# Side-chain swaps in a nanobody against a universal stress protein

The target was a universal stress protein from Actinomycetota.

Target sequence: MPFERILVAVDGSESSNRALAKALELASLTGAELHALAVEGPLPAYAATVGEVDEVKREKDAFFRRLASGVRARADAAGVPIAVDIRPGHAAELIVRVAAERGADLIVLGRRGHFLRDHLLGSTADRVTESADCPVMIVK

Starting nanobody, numbered sequentially along the chain: EVQLVESGGGLVQAGESLRLSCAASGSTISGNWVGWYRQPPGKQREGVAAINTNGKINYAESVKGRFAISKANAKNTVYLQMNSLRPEDTAVYYCKVLVGDVWYWGQGTQVTVSS

The two are predicted to dock like this:
Amino acid sequence: MPFERILVAVDGSESSNRALAKALELASLTGAELHALAVEGPLPAYAATVGEVDEVKREKDAFFRRLASGVRARADAAGVPIAVDIRPGHAAELIVRVAAERGADLIVLGRRGHFLRDHLLGSTADRVTESADCPVMIVK
Amino acid sequence: EVQLVESGGGLVQAGESLRLSCAASGSTISGNWVGWYRQPPGKQREGVAAINTNGKINYAESVKGRFAISKANAKNTVYLQMNSLRPEDTAVYYCKVLVGDVWYWGQGTQVTVSS
């Protein structure tokens, strides 16, 4: 059964960029709906001054806006439509939940994110693979 | 709420032409990706033609040179001109749009091409 709804997780890392490129290729070949999910991590739990919290939020917002803009630009260049979604939450849990909400029949991930250089397979990818109800493709 | 209504399907003979229309309401299609898909009997749904957000047009290899996608932004309508129809073009045809990061489908229109 060809894939109809693909969810790709993006975080701006080279690994996730390769995952996005593969997802775009698959969507182009299959005609699948393609959704990119960018997970915005929670703000620090322990309270800083109001000014410090606001600055961290502004920096995160700017980062994710640029990430979304870049994802859309790459999709436009490939001639593939993409829906981009930015949601706050913990990455693996949110990826699995959004996949279920959207009826994804394929999840595409990079091997590692920005900060998980010490593992063969990133903890997000490992947890998504264990929890997802659909095929998961890890792009190396 | 975006809604898409296809029309223009029917029964035709091989070699003839049909023009499908997809009228959109609830949002504009201007500047948005629009496309046509089809589902042949007993087969999976497949892409036919699309207009990207930058105006670039793509066709499935099986319809290149025979089908032409277009849109009339003033009428908020997408068209599929289908020429030199073949029995293998028999399918339910659907239009699809991406608006506001949400995918919308029409209900489909039947095209049947007889020998």

All structures and binding changes described here were computed, and none was observed experimentally.

## K96->L

The K96->L variant was predicted to bind far more weakly than the starting design. In CDR3, K96 had lain against target E33 and formed a salt bridge with it. A branched hydrocarbon may fit poorly beside that acid, but the variant could not be placed reliably, so the cause remained uncertain.

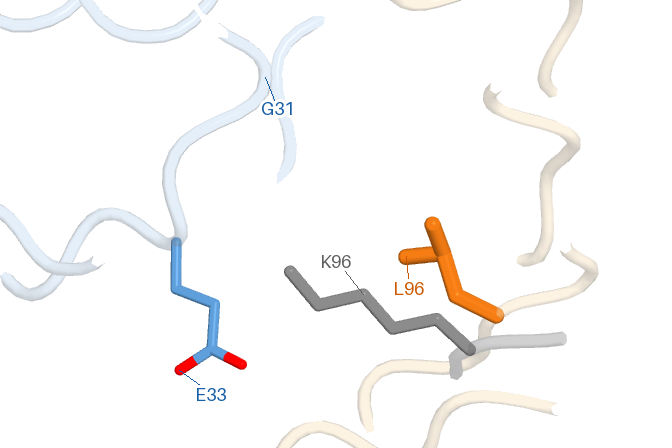
K96->L near target G31 and E33, with the old side chain gray, the new one orange and target residues blue. Each close-up shows one of several predicted models, with close polar atoms joined by dashes; a bond that most other predictions lack is treated as absent in the text.

## W103->L

W103->L made the nanobody much less likely to bind, by the model. The CDR3 tryptophan had covered target E33 and H35, on a strand, and P81, in a loop. Leucine gave no dependable complex, perhaps because it lacks a flat ring to span these residues.

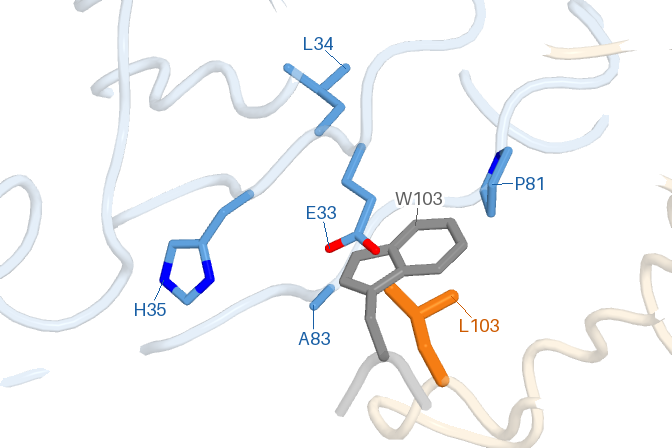
W103->L with target E33, H35 and P81.

## W103->F

With W103->F, predicted binding became tighter, and this variant became the parent. Phenylalanine kept the contacts with target E33, H35 and P81, while binder N52 lost its contact with target G79. The smaller ring may have fitted more comfortably, although the contacts alone did not explain the gain.

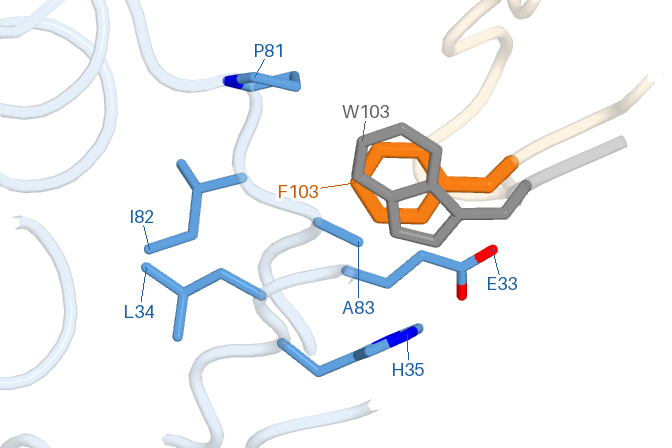
W103->F with target E33, H35 and P81.

## L98->M/D101->G

The CDR3 pair L98->M/D101->G was predicted to bind far more weakly than the parent. L98 had rested on target P81, I82 and A83. D101 had formed a salt bridge with target R72, touched A83 and V84, and hydrogen-bonded to the V84 backbone. Methionine is more flexible than leucine and glycine has no side chain, but with no reliable pose, neither could be singled out.

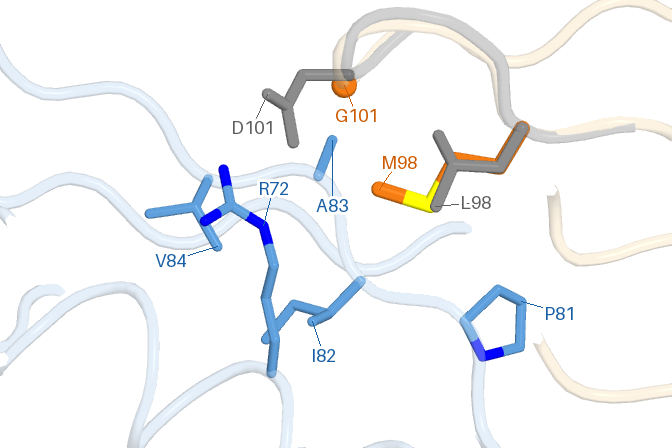
L98->M/D101->G laid onto the parent's pose, with target R72 and P81 through V84.

## V102->I

V102->I left predicted binding about the same and was not carried forward. Neither side chain at this CDR3 position touched the target consistently, so the extra carbon apparently had little to act on.

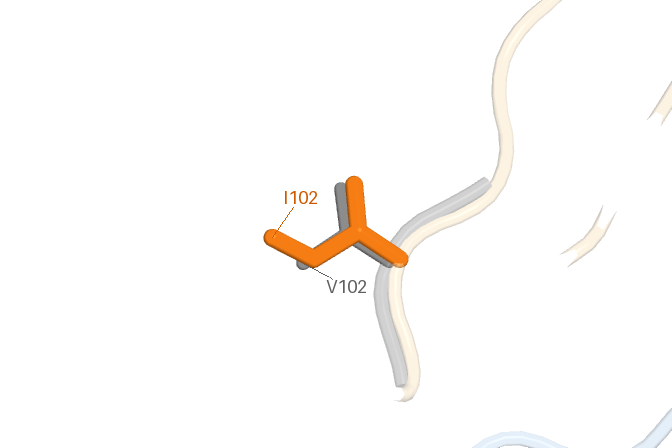
V102->I, with no target residue close enough to be drawn.

## D101->E/F103->I

By the model, the D101->E/F103->I variant was much less likely to bind. Glutamate kept the charge that had paired with target R72 but lengthened its reach, while isoleucine removed the ring over target E33, H35 and P81. No credible complex emerged, and either swap could have been responsible.

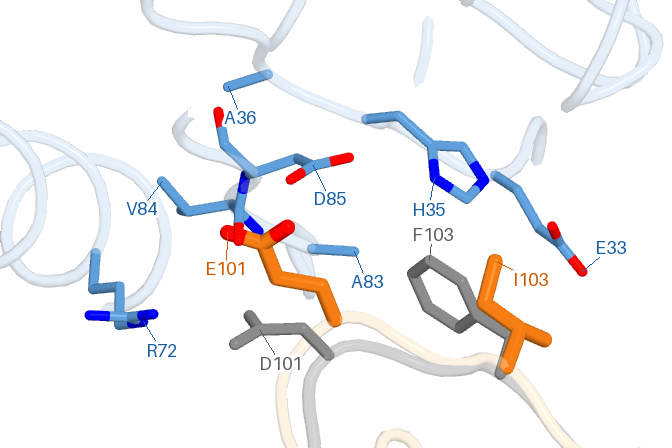
D101->E/F103->I laid onto the parent's pose, with target E33, H35, R72 and V84.

## N52->G

Predicted binding was essentially unchanged by N52->G, and the parent was retained. In the parent, this CDR2 asparagine hydrogen-bonded to the backbone of target D76, in a helix. Glycine made no lasting contact, suggesting that the bond contributed little.

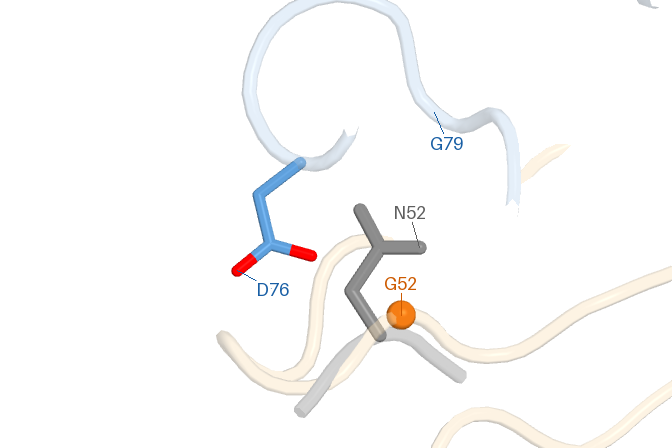
N52->G near target D76 and G79.

## D101->M

The D101->M variant was predicted to bind more weakly. Methionine lay against target A83 and D85 but gave up the salt bridge to R72 and the hydrogen bond to the V84 backbone. Elsewhere, binder K96 gained a hydrogen bond to the backbone of target G31, and binder F103 reached target L34. These additions apparently did not compensate for losing a polar partner at position 101.

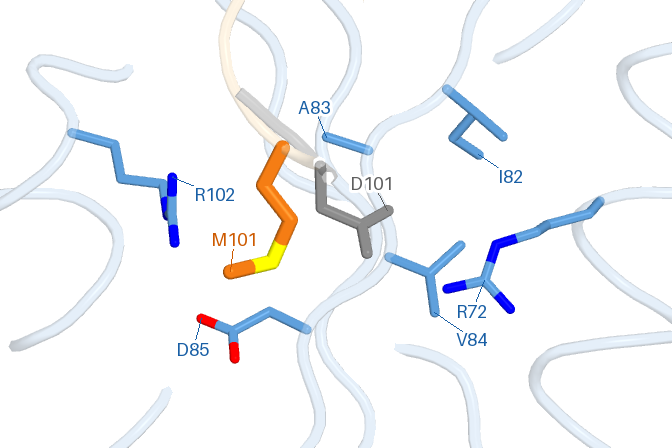
D101->M with target R72, A83, V84 and D85.

## N58->R/F103->T

Binding became far less likely with N58->R/F103->T, by the model, and the nanobody found no well-defined position. N58, in CDR2, had only grazed target G79, whereas F103 had covered target E33, H35 and P81. Replacing that ring with a small polar group was a plausible cause, but the long, charged arginine could also have interfered.

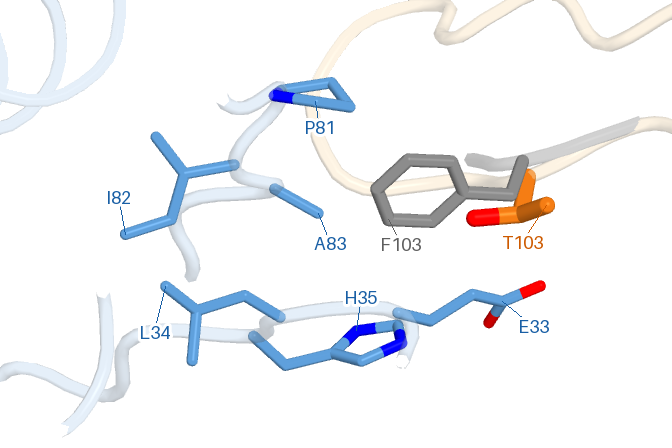
F103->T laid onto the parent's pose, with target E33, H35 and P81.

## L98->I

L98->I sharply weakened predicted binding. Leucine had fitted against the nonpolar stretch of target P81, I82 and A83, whereas its isomer yielded no trustworthy pose. Isoleucine is similarly hydrophobic but branches closer to the backbone, so side-chain shape probably mattered here.

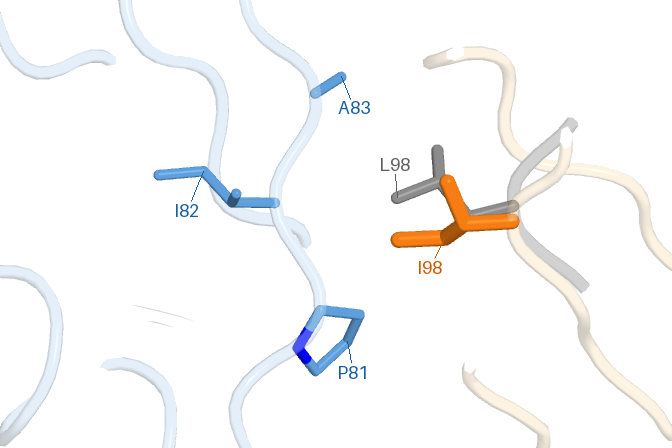
L98->I with target P81, I82 and A83.

## D101->Y/F103->I

The D101->Y/F103->I variant was less likely to bind, by the model, and adopted a different pose. Y101 lacked the aspartate's polar links to target R72 and V84 and instead lay on P81, I82 and A83. I103 left target H35 and P81, touched E4 and E33, and made a backbone hydrogen bond with E33. Tyrosine thus covered the patch that binder L98 had used in the parent, but the two swaps' effects could not be separated.

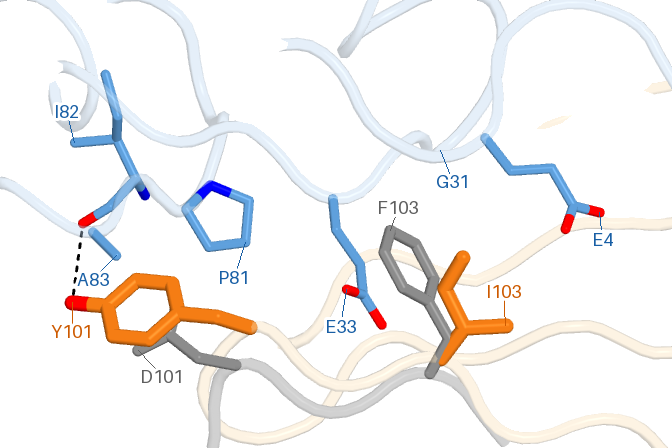
D101->Y/F103->I with the parent laid onto the new pose, showing target E4, E33 and P81 through A83.

## N52->D/D101->T

Weaker binding was predicted for N52->D/D101->T, whose placement was uncertain. The first swap put an acid where asparagine had bonded to the backbone of target D76, itself acidic. The second removed the charge that had paired with target R72. Repulsion, the missing salt bridge or both could have contributed.

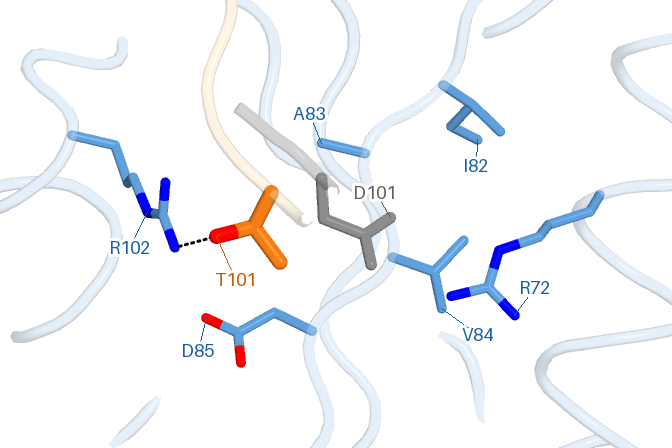
D101->T with target R72, V84 and D85.

## N52->Y/D101->K

N52->Y/D101->K was predicted to bind much more weakly. Tyrosine added bulk where asparagine had met target D76, and lysine reversed the charge facing target R72. Crowding and repulsion were both plausible, but there was no reliable complex in which to check either.

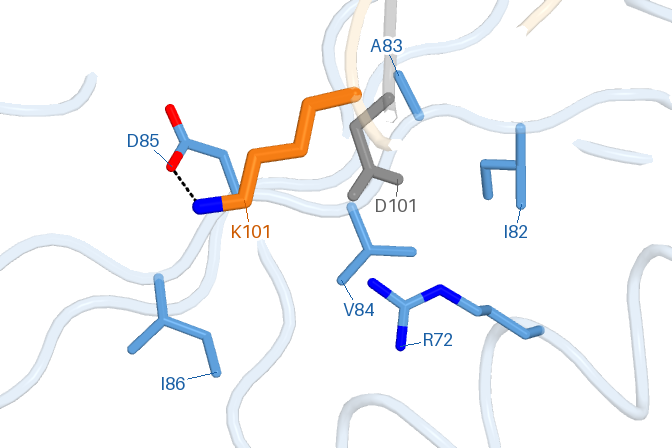
D101->K with target R72, V84 and D85.

## K96->T/V102->I

The K96->T/V102->I variant was predicted to bind far more tightly and became the new parent. In the outgoing parent, K96 had touched target E33 without the salt bridge of the starting design. Neither T96 nor I102 made a persistent target contact.

The other changes lay away from the swaps. In the binder's framework, Q44 gained contact with target T30 and a hydrogen bond to its backbone, while R45 bonded to the backbone of target G31. Binder T53 lost its hydrogen bond to target D76, and binder D101 parted from target R72 and A83.

V102->I alone had made little difference, which pointed to K96->T or to the combination. A shorter side chain at 96 may have let the framework settle closer, although threonine was never tested alone.

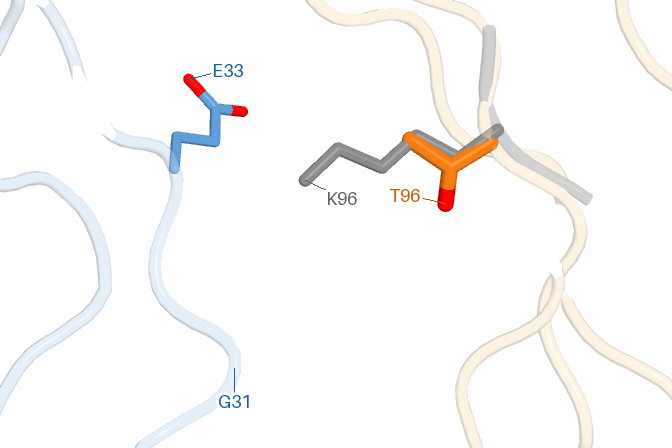
K96->T near target G31 and E33.

## D101->S

D101->S had no appreciable effect on predicted binding and was not kept. In the new parent, D101 formed a salt bridge and a backbone hydrogen bond with target R102, but also sat near the like charge of target D85. Serine kept the backbone bond and replaced the salt bridge with a hydrogen bond. Relief from repulsion may have balanced the lost attraction.

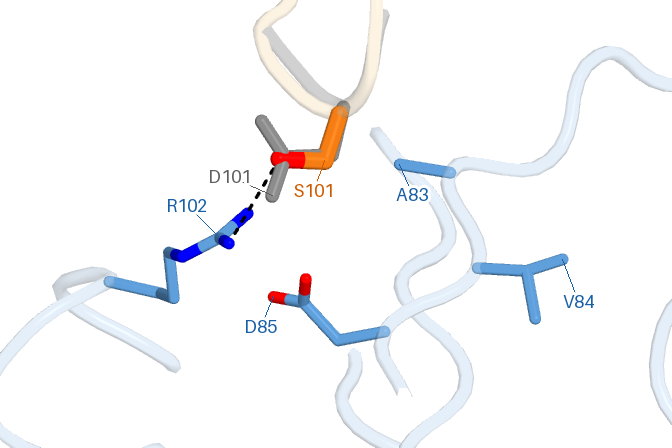
D101->S with target D85 and R102.

## K56->L/F103->I

By the model, K56->L/F103->I made binding much less likely and left the pose unresolved. K56, in CDR2, had only brushed target D76, while F103 had spanned target E33, H35 and P81. The result matched the earlier losses without a ring at 103, though removing the lysine could also have counted.

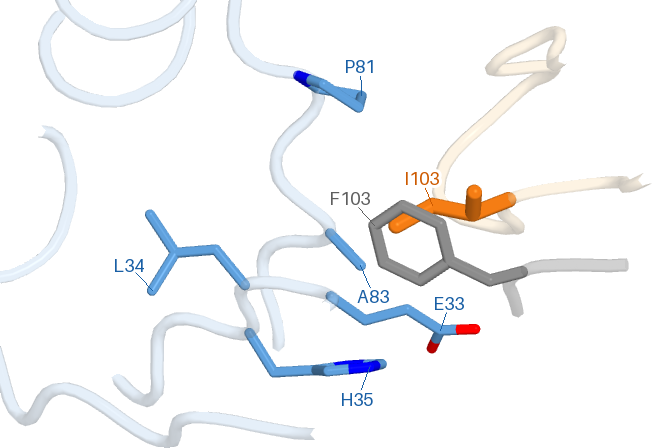
F103->I with target E33, H35 and P81.

## F103->K

The F103->K variant was predicted to bind far more weakly. Lysine could in principle have paired with target E33, but no convincing complex formed. A flexible, charged chain was probably a poor substitute for the ring that had also covered target H35 and P81.

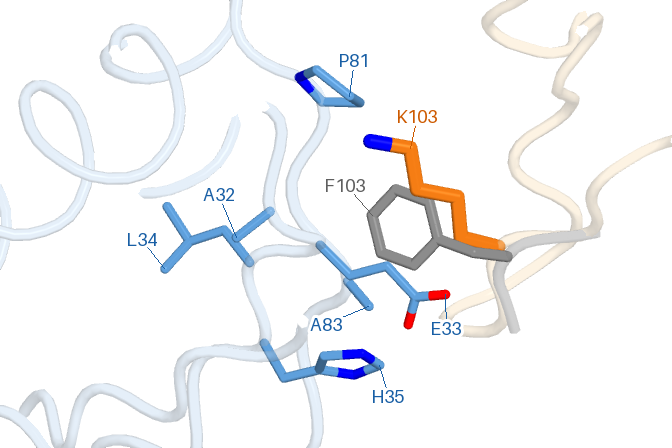
F103->K laid onto the parent's pose, with target E33, H35 and P81.

## The final design

The best design carried K96->T/V102->I/W103->F. It was predicted to bind far more tightly than the starting nanobody, with moderate confidence in the modelled interface.

Final sequence: EVQLVESGGGLVQAGESLRLSCAASGSTISGNWVGWYRQPPGKQREGVAAINTNGKINYAESVKGRFAISKANAKNTVYLQMNSLRPEDTAVYYCTVLVGDIFYWGQGTQVTVSS

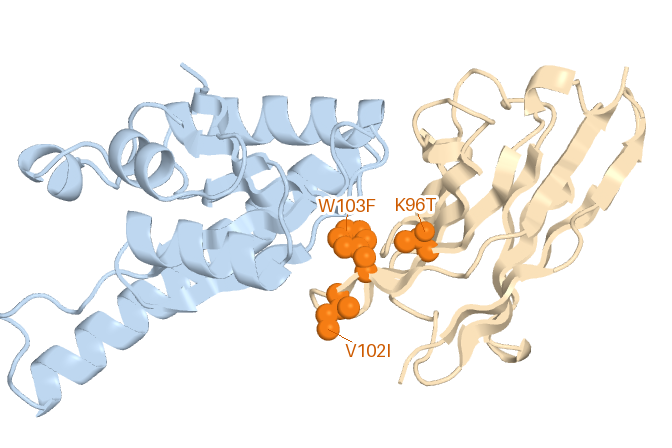
The final complex, with the target pale blue, the binder pale orange and side chains that differ from the start as orange spheres.

## What the predictions favor

The predictions favor shape-matched hydrophobic cover around target P81. Binder W33 touched that proline, L98 lay along P81 to A83, and F103 bridged it to E33 and H35. Position 103 called for an aromatic ring, preferably phenylalanine, since every variant without one lost ground. Position 98 favored leucine, with even isoleucine poorly tolerated.

The framework supplied the adjoining contacts. Binder Q44 and R45 hydrogen-bonded to the backbone of target T30 and G31, Y37 rested against G31, and W105 bonded to E33. Target E33 did not require a salt bridge: threonine at binder position 96, together with I102, was favored over lysine, whereas leucine fared badly in the starting design.

At binder position 101, the final interface suited a small polar side chain, aspartate or serine, facing target R102. Methionine was unfavorable in the earlier parent, and other replacements were tested only in pairs. The CDR2 contact from N52 appeared dispensable. The clearest things to avoid are losing the ring at 103, reshaping L98 and placing leucine at 96.